# A nanobody against 3-ketosteroid-delta-1-dehydrogenase

The target was 3-ketosteroid-delta-1-dehydrogenase from Bacillales.

Target sequence: MCLSVSEIRRSITGYEEQYDITSTGRIIIKRTNRARHSKGNEYGYKYVHLIKNGERKLYNTFELWHREFGKYYNESQYKGLK

Starting nanobody: QVQLQESGGGLVQAGGSLRLSCAASGTTISTSTNGWYRQAPGKEREFVATIFSSGPTLYADSVKGRFTISRDNAKNTVYLQMNSLKPEDTAVYYCAVDDFSDNPKRYWGQGTQVTVSS

Folding the sequences together gives this model.
């Protein structure tokens, strides 16, 4: 018997007030509780701009996922673009 | 202009080793995210390995423990050391470089064939 695996959310380090990332690679905007995504790809772009204190910074989404989940999760759990 | 040139592919018996190289020009690999991808006939291109711009490496489960990605910043070259090769590793291998100098772009090489015979 297999137990269902639920999606886990963690705050993105350095953006704890603004963004979460999920174990499948979704970027969640905390204020609205809405995921960022591209049309036709519910897990978003390869690259994401994160905004804090009026500053925009560009990140590789897979790298953000790895920082938060890569120690304990296989890369196959990441459903986004690599 | 960014150009990527893969080399080092070929025919090898199962259990053997190959080292792929990806020489880059027009971009600096030491500050880029660099990766290897592969595509077998009739299949989608799949992730193999990456070395992130911040330094960490990550591997597909199917190659973990057998393949090693590295880079030589002085030669502006990314490597994929492939050990304990299996017939299912047979594919065209592509290197990729993410360049953030203007707009985010990913550049691809033309690919190098790896064929592993049983």
């Amino acid at each position: 018997m297999c137990l269902s695996v639920s999606e886990i959310r963690r705050s993105i380090t350095g953006y704890e007030e603004q963004y979460d990332i999920t174990s499948t690679g979704r970027i969640i905007i905390k204020r609205t509780n809405r995921a960022r995504h591209s049309k036709g790809n519910e897990y978003g772009y390869k690259y994401v701009h994160l905004i804090k204190n009026g500053e925009r910074k560009l990140y590789n989404t897979f790298e953000l996922w790895h920082r938060e989940f890569g120690k304990y999760y296989n890369e196959s759990q990441y459903k986004g673009l690599k | 202009q960014v150009q990527l040139q893969e080399s080092g592919g070929g025919l090898v018996q199962a259990g053997g080793s190959l080292r792929l190289s990806c020489a880059a020009s027009g971009t600096t690999i030491s500050t880029s995210t660099n990766g290897w991808y592969r595509q077998a006939p009739g299949k989608e291109r799949e992730f193999v390995a990456t070395i992130f711009s911040s330094g960490p490496t990550l591997y597909a489960d199917s190659v973990k423990g057998r393949f090693t990605i590295s880079r030589d910043n002085a030669k502006n070259t990314v490597y994929l050391q492939m050990n304990s090769l299996k017939p299912e590793d047979t594919a065209v291998y592509y290197c990729a470089v993410d360049d953030f100098s203007d707009n985010p772009k990913r550049y691809w090489g033309q690919g190098t064939q790896v064929t592993v015979s049983s």

All structures and outcomes here were predicted by computer, and none was tested in the laboratory.

## The binding loops and target Tyr47, Phe62 and His66

The first candidate combined P56Y in the binder's CDR2 loop with F100M in CDR3 (numbered sequentially along the chain), and the modelled interaction got weaker. Binder Pro56 had only grazed target His66, while Phe100 had rested against target Tyr47. The mutant could not be placed reliably, so its contacts were unknown, and neither mutation could be blamed alone. The starting design remained the running best.

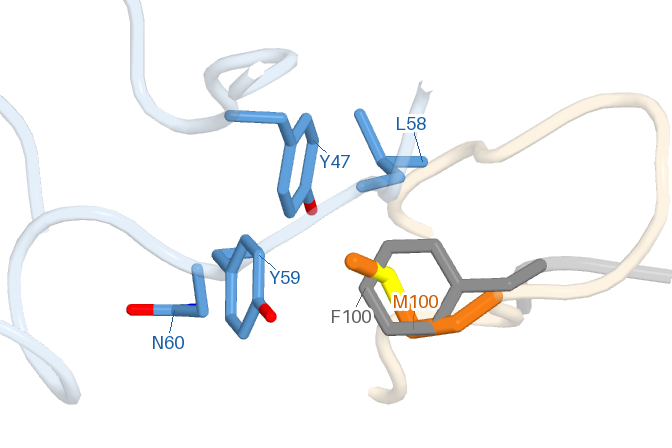
F100M overlaid on the earlier pose, with the old side chain gray, the new one orange, and target Tyr47, Leu58, Tyr59 and Asn60 blue. Each close-up shows one of several predicted models, with close polar atoms joined by dashes; the description keeps to bonds found in a majority of the models.

L58V, in CDR2, strengthened the modelled interaction and became the running best. Binder Val58 lay against target Phe62, His66 and Glu75, just as leucine had, while framework Asp61 stopped packing against target Asn74. Valine is shorter and less flexible, so it may have fitted this patch more easily, but the contacts alone did not explain the gain.

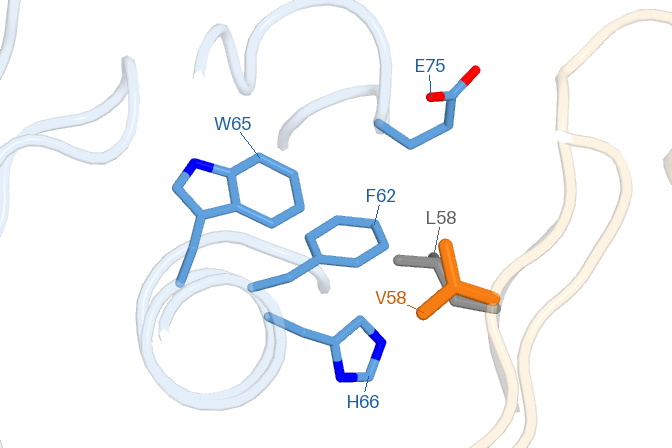
L58V beside target Phe62, Trp65, His66 and Glu75.

At the same position, V58P gave a weaker modelled interaction. Proline still reached target Phe62 and His66, but both it and binder Phe47 lost touch with target Glu75. A new salt bridge from binder Lys64 to Glu75 and a hydrogen bond from binder Asp98 to target Asn60 apparently did not compensate. Proline also restricts the backbone and lacks an amide hydrogen, which may have distorted CDR2. Valine stayed.

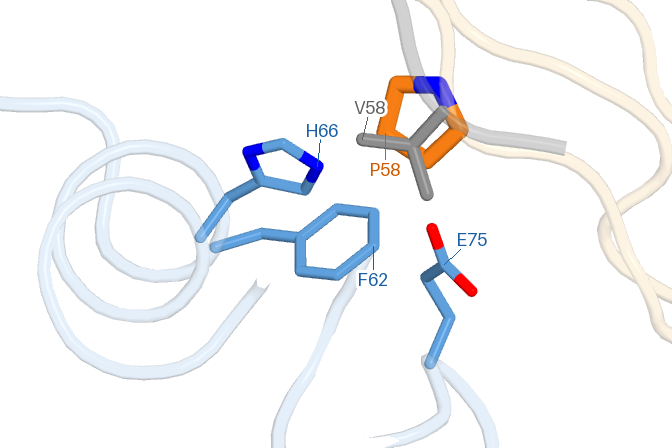
V58P with target Phe62, His66 and Glu75.

## CDR2, CDR3 and the target helix around Glu63

With F52Y and Y59F, both in CDR2, the modelled interaction became much weaker. Binder Phe52 had nestled against Phe62, Glu63 and His66 on a target helix, whereas Tyr59 had only brushed target Glu75. No dependable pose emerged. An added hydroxyl can be costly where a ring is closely packed, which made position 52 the likelier cause, though the pair was never separated.

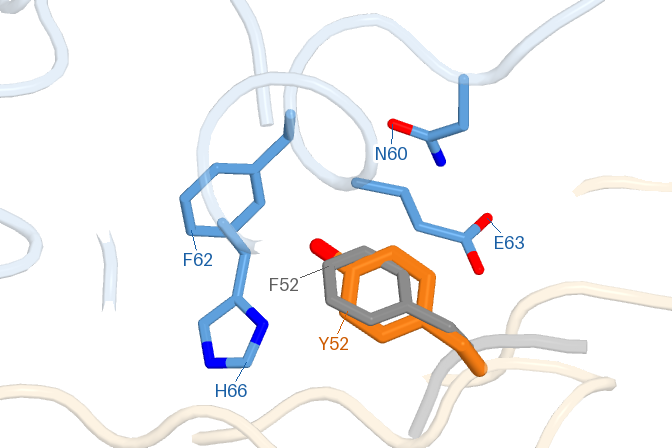
F52Y superimposed on the earlier pose, near target Asn60, Phe62, Glu63 and His66.

The single CDR2 mutation S53D also weakened the modelled interaction sharply. Binder Ser53 had sat just within reach of target Glu63, and the aspartate's position could not be established. Repulsion between neighbouring carboxylates was a reasonable inference: even a residue that makes little contact can be limited by the charge beside it.

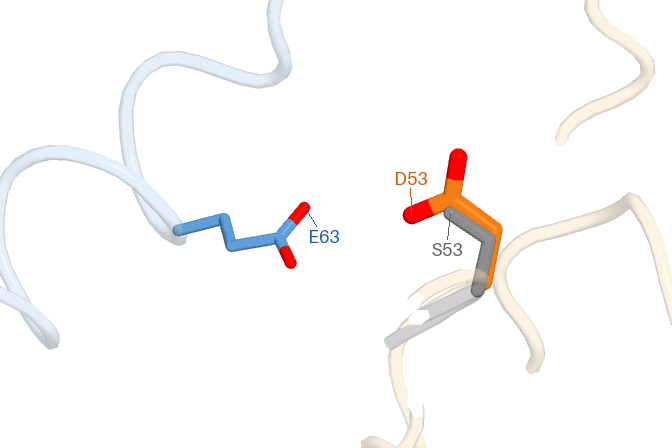
S53D laid onto the earlier pose, next to target Glu63.

Next came V58K in CDR2 with R106E in CDR3, and a far weaker modelled interaction. Binder Val58 had covered target Phe62, His66 and Glu75, and Arg106 had hydrogen-bonded to the backbone of target Lys82. Because Arg106 lay near the positive target Lys46, reversing its charge could look attractive. Yet the candidate had no convincing pose, perhaps because that bond was lost or because lysine brought charge onto a partly aromatic patch.

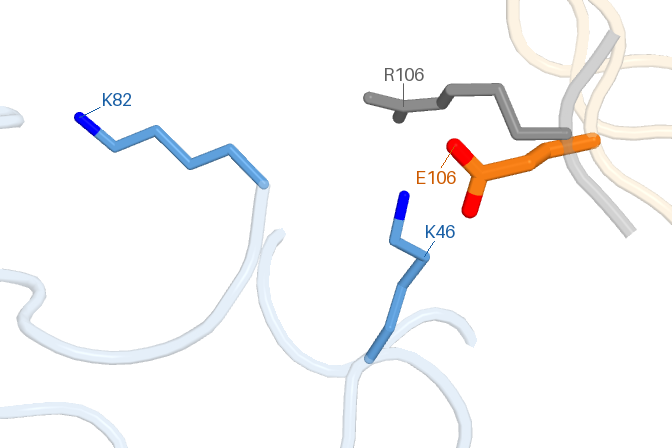
R106E overlaid on the earlier pose, with target Lys46 and Lys82.

Pairing V58I in CDR2 with P104D in CDR3 left the modelled interaction much weaker. Binder Val58 had occupied the patch around target Phe62, and Pro104 had leaned on target Tyr47 and Leu58. The new contacts were uncertain. Isoleucine adds only one carbon, whereas aspartate replaces a rigid, nonpolar ring with a charge, so P104D seemed the harsher change, although either could have mattered.

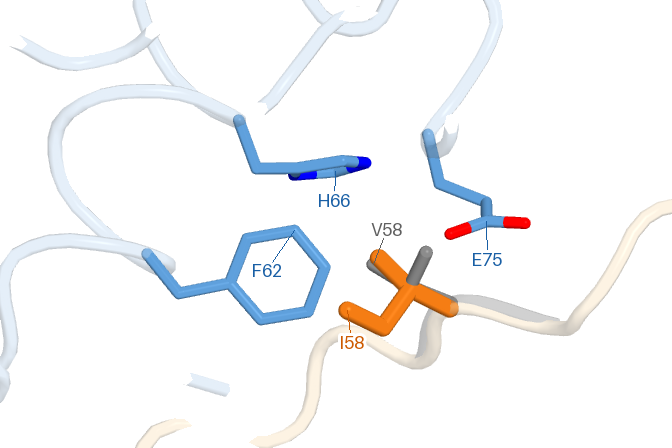
V58I placed on the earlier pose, beside target Phe62, His66 and Glu75.

F52M in CDR2 and S101I in CDR3 together brought a large weakening of the modelled interaction. Binder Ser101 had scarcely met target Leu58, while Phe52 had been seated on the target helix. Flexible methionine may have been a poor substitute for a flat ring, but an unreliable pose and a second mutation left that open.

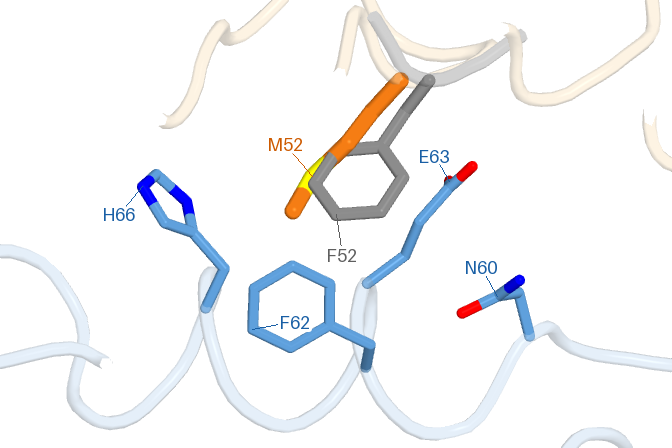
F52M among target Asn60, Phe62, Glu63 and His66.

When F52V was tried alone, the modelled interaction again got far weaker. The binder could no longer be positioned with confidence, and valine was probably too small to span target Phe62, Glu63 and His66. This candidate isolated position 52 and, with the tyrosine and methionine candidates, suggested that the site favored phenylalanine's particular shape over hydrophobicity in general.

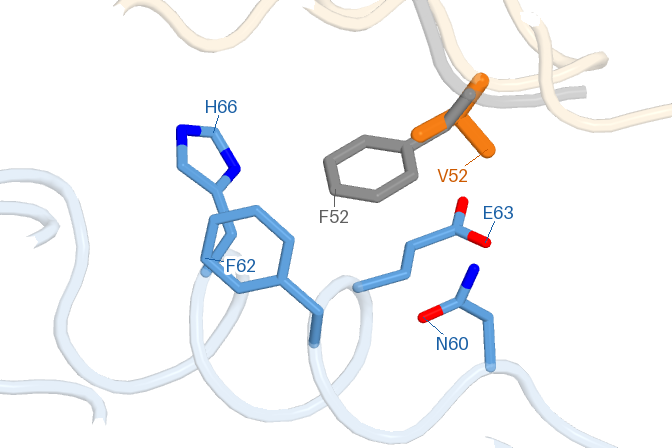
F52V on the earlier pose, with target Asn60, Phe62, Glu63 and His66.

## The rim near target His66 and Glu75

T57N, in CDR2, made the modelled interaction much weaker. Binder Thr57 had made only glancing contact with target His66, and the mutant had no trustworthy pose, so the contacts offered no explanation. Threonine's branched side chain favors an extended backbone and may have helped keep the neighbouring Val58 in place.

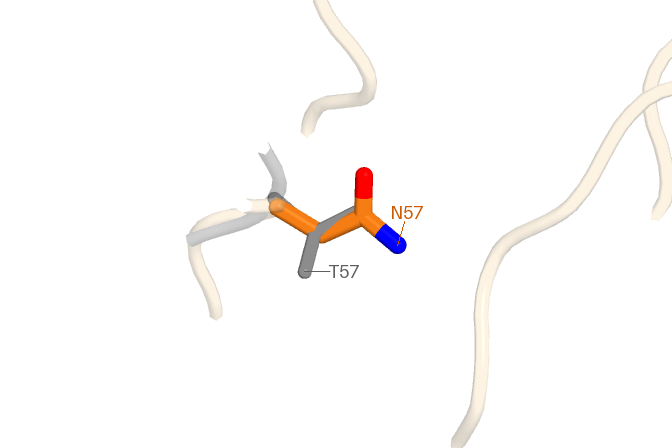
T57N overlaid on the earlier pose, with no target residue near enough to draw.

A candidate carrying T31D in CDR1 and Y59N in CDR2 produced a stronger modelled interaction. Binder position 31 made no lasting target contact before or after, and Asn59 skimmed target Glu75 as tyrosine had. The differences lay elsewhere. Binder Thr33 gained a hydrogen bond to target Asn60, while binder Asp61 traded its hydrogen bond to target Asn74 for packing there and bonded through its backbone to Glu75. The benefit was probably indirect and could not be assigned to either mutation. Both joined L58V in the running best.

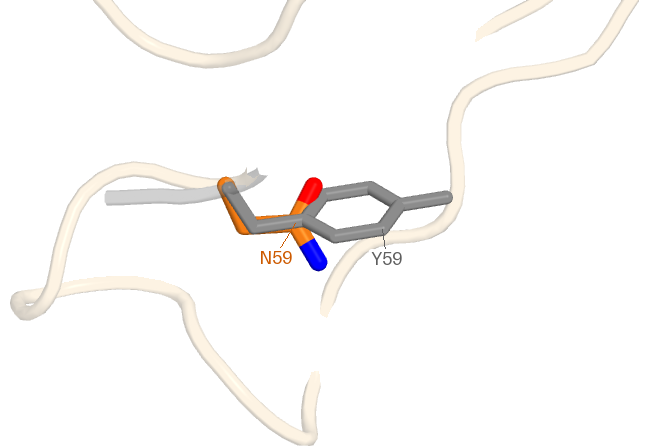
Y59N, with no target residue close enough to be shown.

The CDR2 pair S54K and V58H greatly weakened the modelled interaction. Binder Ser54 had hydrogen-bonded to target Glu63, and Val58 had supplied compact packing against target Phe62, His66 and Glu75. Lysine could in principle pair with Glu63, but no reliable pose supported that. Both replacements were larger, and either may have crowded the helix.

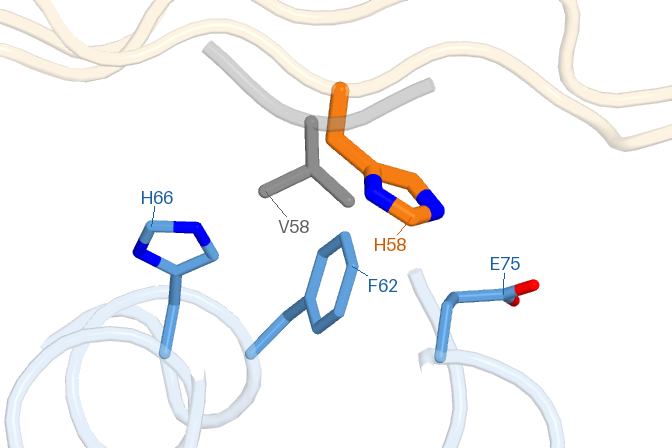
V58H alongside target Phe62, His66 and Glu75.

## Around target Lys46, Tyr47 and Lys82

After R106T, alone in CDR3, the modelled interaction was far weaker. Binder Arg106 had lain along target Lys46 and hydrogen-bonded to the backbone of target Lys82. The mutant's placement was unresolved, but threonine was presumably too short to do both jobs. Arginine's reach thus appeared to be worth more than relief from a nearby like charge.

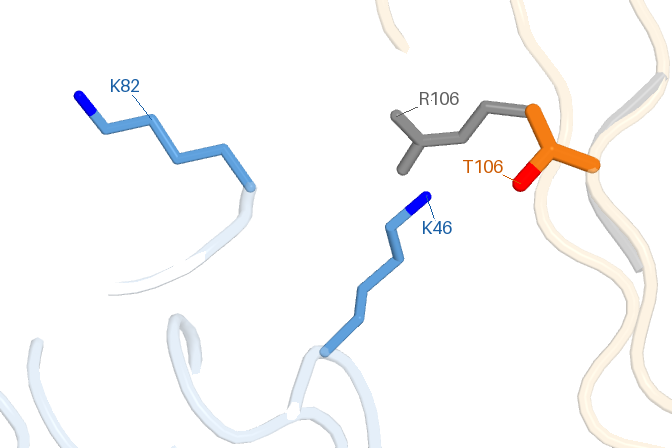
R106T superimposed on the earlier pose, near target Lys46 and Lys82.

S53D returned alongside D98Y in CDR3, and the modelled interaction weakened steeply. Binder Ser53 had bordered target Glu63, while Asp98 had both touched and hydrogen-bonded to target Tyr47. No clear pose replaced that arrangement. Since S53D had already been damaging alone, this candidate said little about tyrosine at position 98.

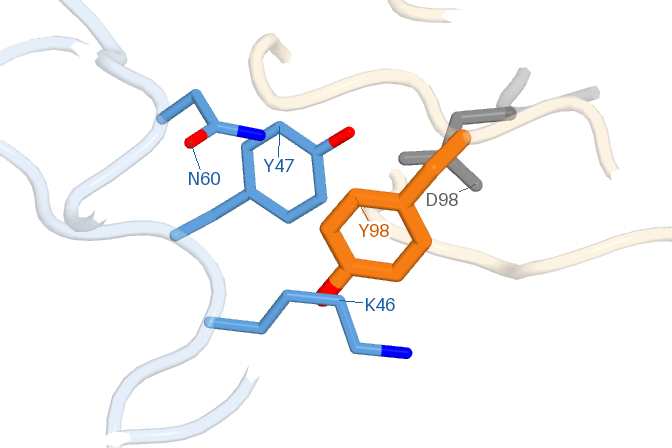
D98Y laid onto the earlier pose, with target Lys46, Tyr47 and Asn60.

Combining N59D in CDR2 with D98S in CDR3 likewise yielded a much weaker modelled interaction. Binder Ser98 hardly reached target Tyr47 and lacked aspartate's hydrogen bond, and Asp59 had no consistent target contact. In the framework, Tyr37 lost its bond to the backbone of target Lys82. Binder Asp61 lost its backbone bond to target Glu75, although it escaped that residue's like charge and regained a bond to target Asn74. Losing the hold on Tyr47 was a plausible cause, as was adding negative charge near Glu75.

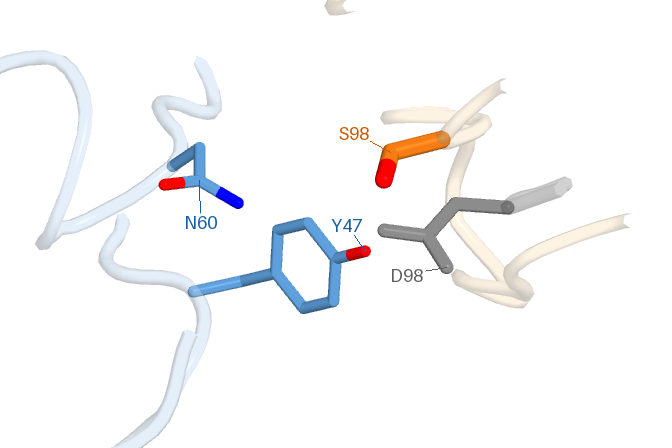
D98S beside target Tyr47 and Asn60.

T50F, at the start of CDR2, weakened the modelled interaction. Binder Thr50 had packed against target Phe62. Phenylalanine kept that contact and also reached target Lys82, but the hydrogen bond from binder Thr33 to target Asn60 disappeared. The larger ring may have nudged its neighbours out of position, costing more than the added packing returned.

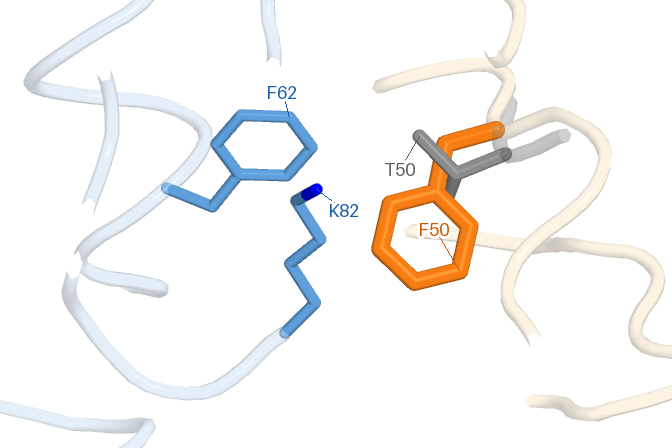
T50F with target Phe62 and Lys82.

## CDR3 on the target strands, CDR2 on the helix

Two CDR3 mutations, F100W and R106Y, made the modelled interaction far weaker. In the running best, binder Phe100 lay against target Tyr47 and Leu58, and Arg106 spanned target Lys46 and the Lys82 backbone. The new contacts could not be trusted. Given R106T, losing arginine may have been enough, although tryptophan's bulk could have contributed.

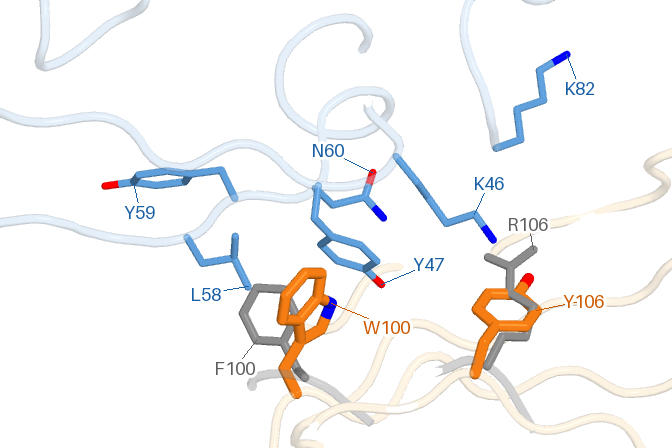
F100W and R106Y on the earlier pose, near target residues including Lys46, Tyr47, Leu58 and Lys82.

With F100M and K105R, also both in CDR3, the modelled interaction grew stronger, and the pair entered the running best. Binder Met100 kept the packing against target Tyr47 but gave up target Leu58, and position 105 had no persistent target contact as lysine or arginine. These contacts did not account for the improvement. F100M had also appeared in the first candidate, so the different outcomes may have reflected its partner mutation or the changes accumulated since.

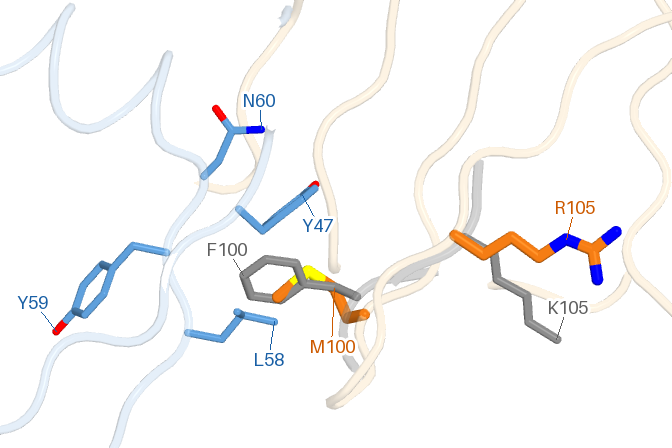
F100M and K105R, with target Tyr47, Leu58, Tyr59 and Asn60.

S54Y in CDR2 with P104I in CDR3 led to a weaker modelled interaction. Binder Tyr54 exchanged serine's hydrogen bond to target Glu63 for packing against Glu63 and Arg67, plus bonds to His66 and the Arg67 backbone. Ile104 retained proline's contacts with target Tyr47 and Leu58. Binder Ser53, Pro56 and Met100 gained contacts too, while Asp61 lost a hydrogen bond to target Ser76. The richer contacts did not explain the result, though losing proline's rigidity may have carried a cost. Neither mutation was kept.

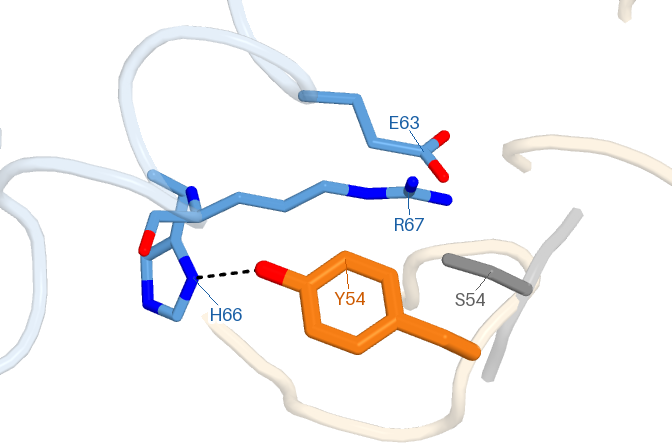
S54Y beside target Glu63, His66 and Arg67.

## The whole interface

The best design carried T31D, L58V, Y59N, F100M and K105R. Its modelled interaction was much stronger than that of the starting nanobody, and its interface was predicted with confidence.

Final sequence: QVQLQESGGGLVQAGGSLRLSCAASGTTISDSTNGWYRQAPGKEREFVATIFSSGPTVNADSVKGRFTISRDNAKNTVYLQMNSLKPEDTAVYYCAVDDMSDNPRRYWGQGTQVTVSS

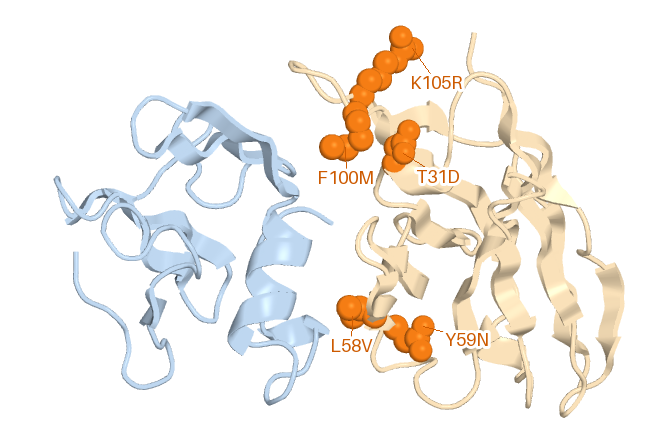
The final complex, with the target pale blue, the binder pale orange and the side chains changed from the start as orange spheres.

On the target helix bearing Phe62, Glu63 and His66, the predictions favored closely fitted packing: phenylalanine at binder position 52, compact valine at 58 and threonine rather than a large ring at 50, supported by framework Phe47. Small hydroxyl side chains supplied nearby hydrogen bonds, from Ser54 to target Glu63 and from Thr33 to target Asn60. Framework Asp61 bonded to target Glu75 and Ser76.

On the target strands, the favored design surrounded Tyr47 with a hydrogen-bonding Asp98 and the nonpolar Met100 and Pro104. Binder Asp102 bonded to target His49 and formed a salt bridge with target Arg56, although no mutation tested it. The long Arg106 and framework Tyr37 held the backbone of target Lys82.

The clearest warnings came from single mutations. The predictions disfavored shrinking binder Phe52 or Arg106, placing an acid at 53 beside target Glu63, and introducing phenylalanine at 50, asparagine at 57 or proline at 58. They favored preserving the central packing and its flanking hydrogen bonds, and gave no assurance that a bigger side chain with more contacts would make a better binder.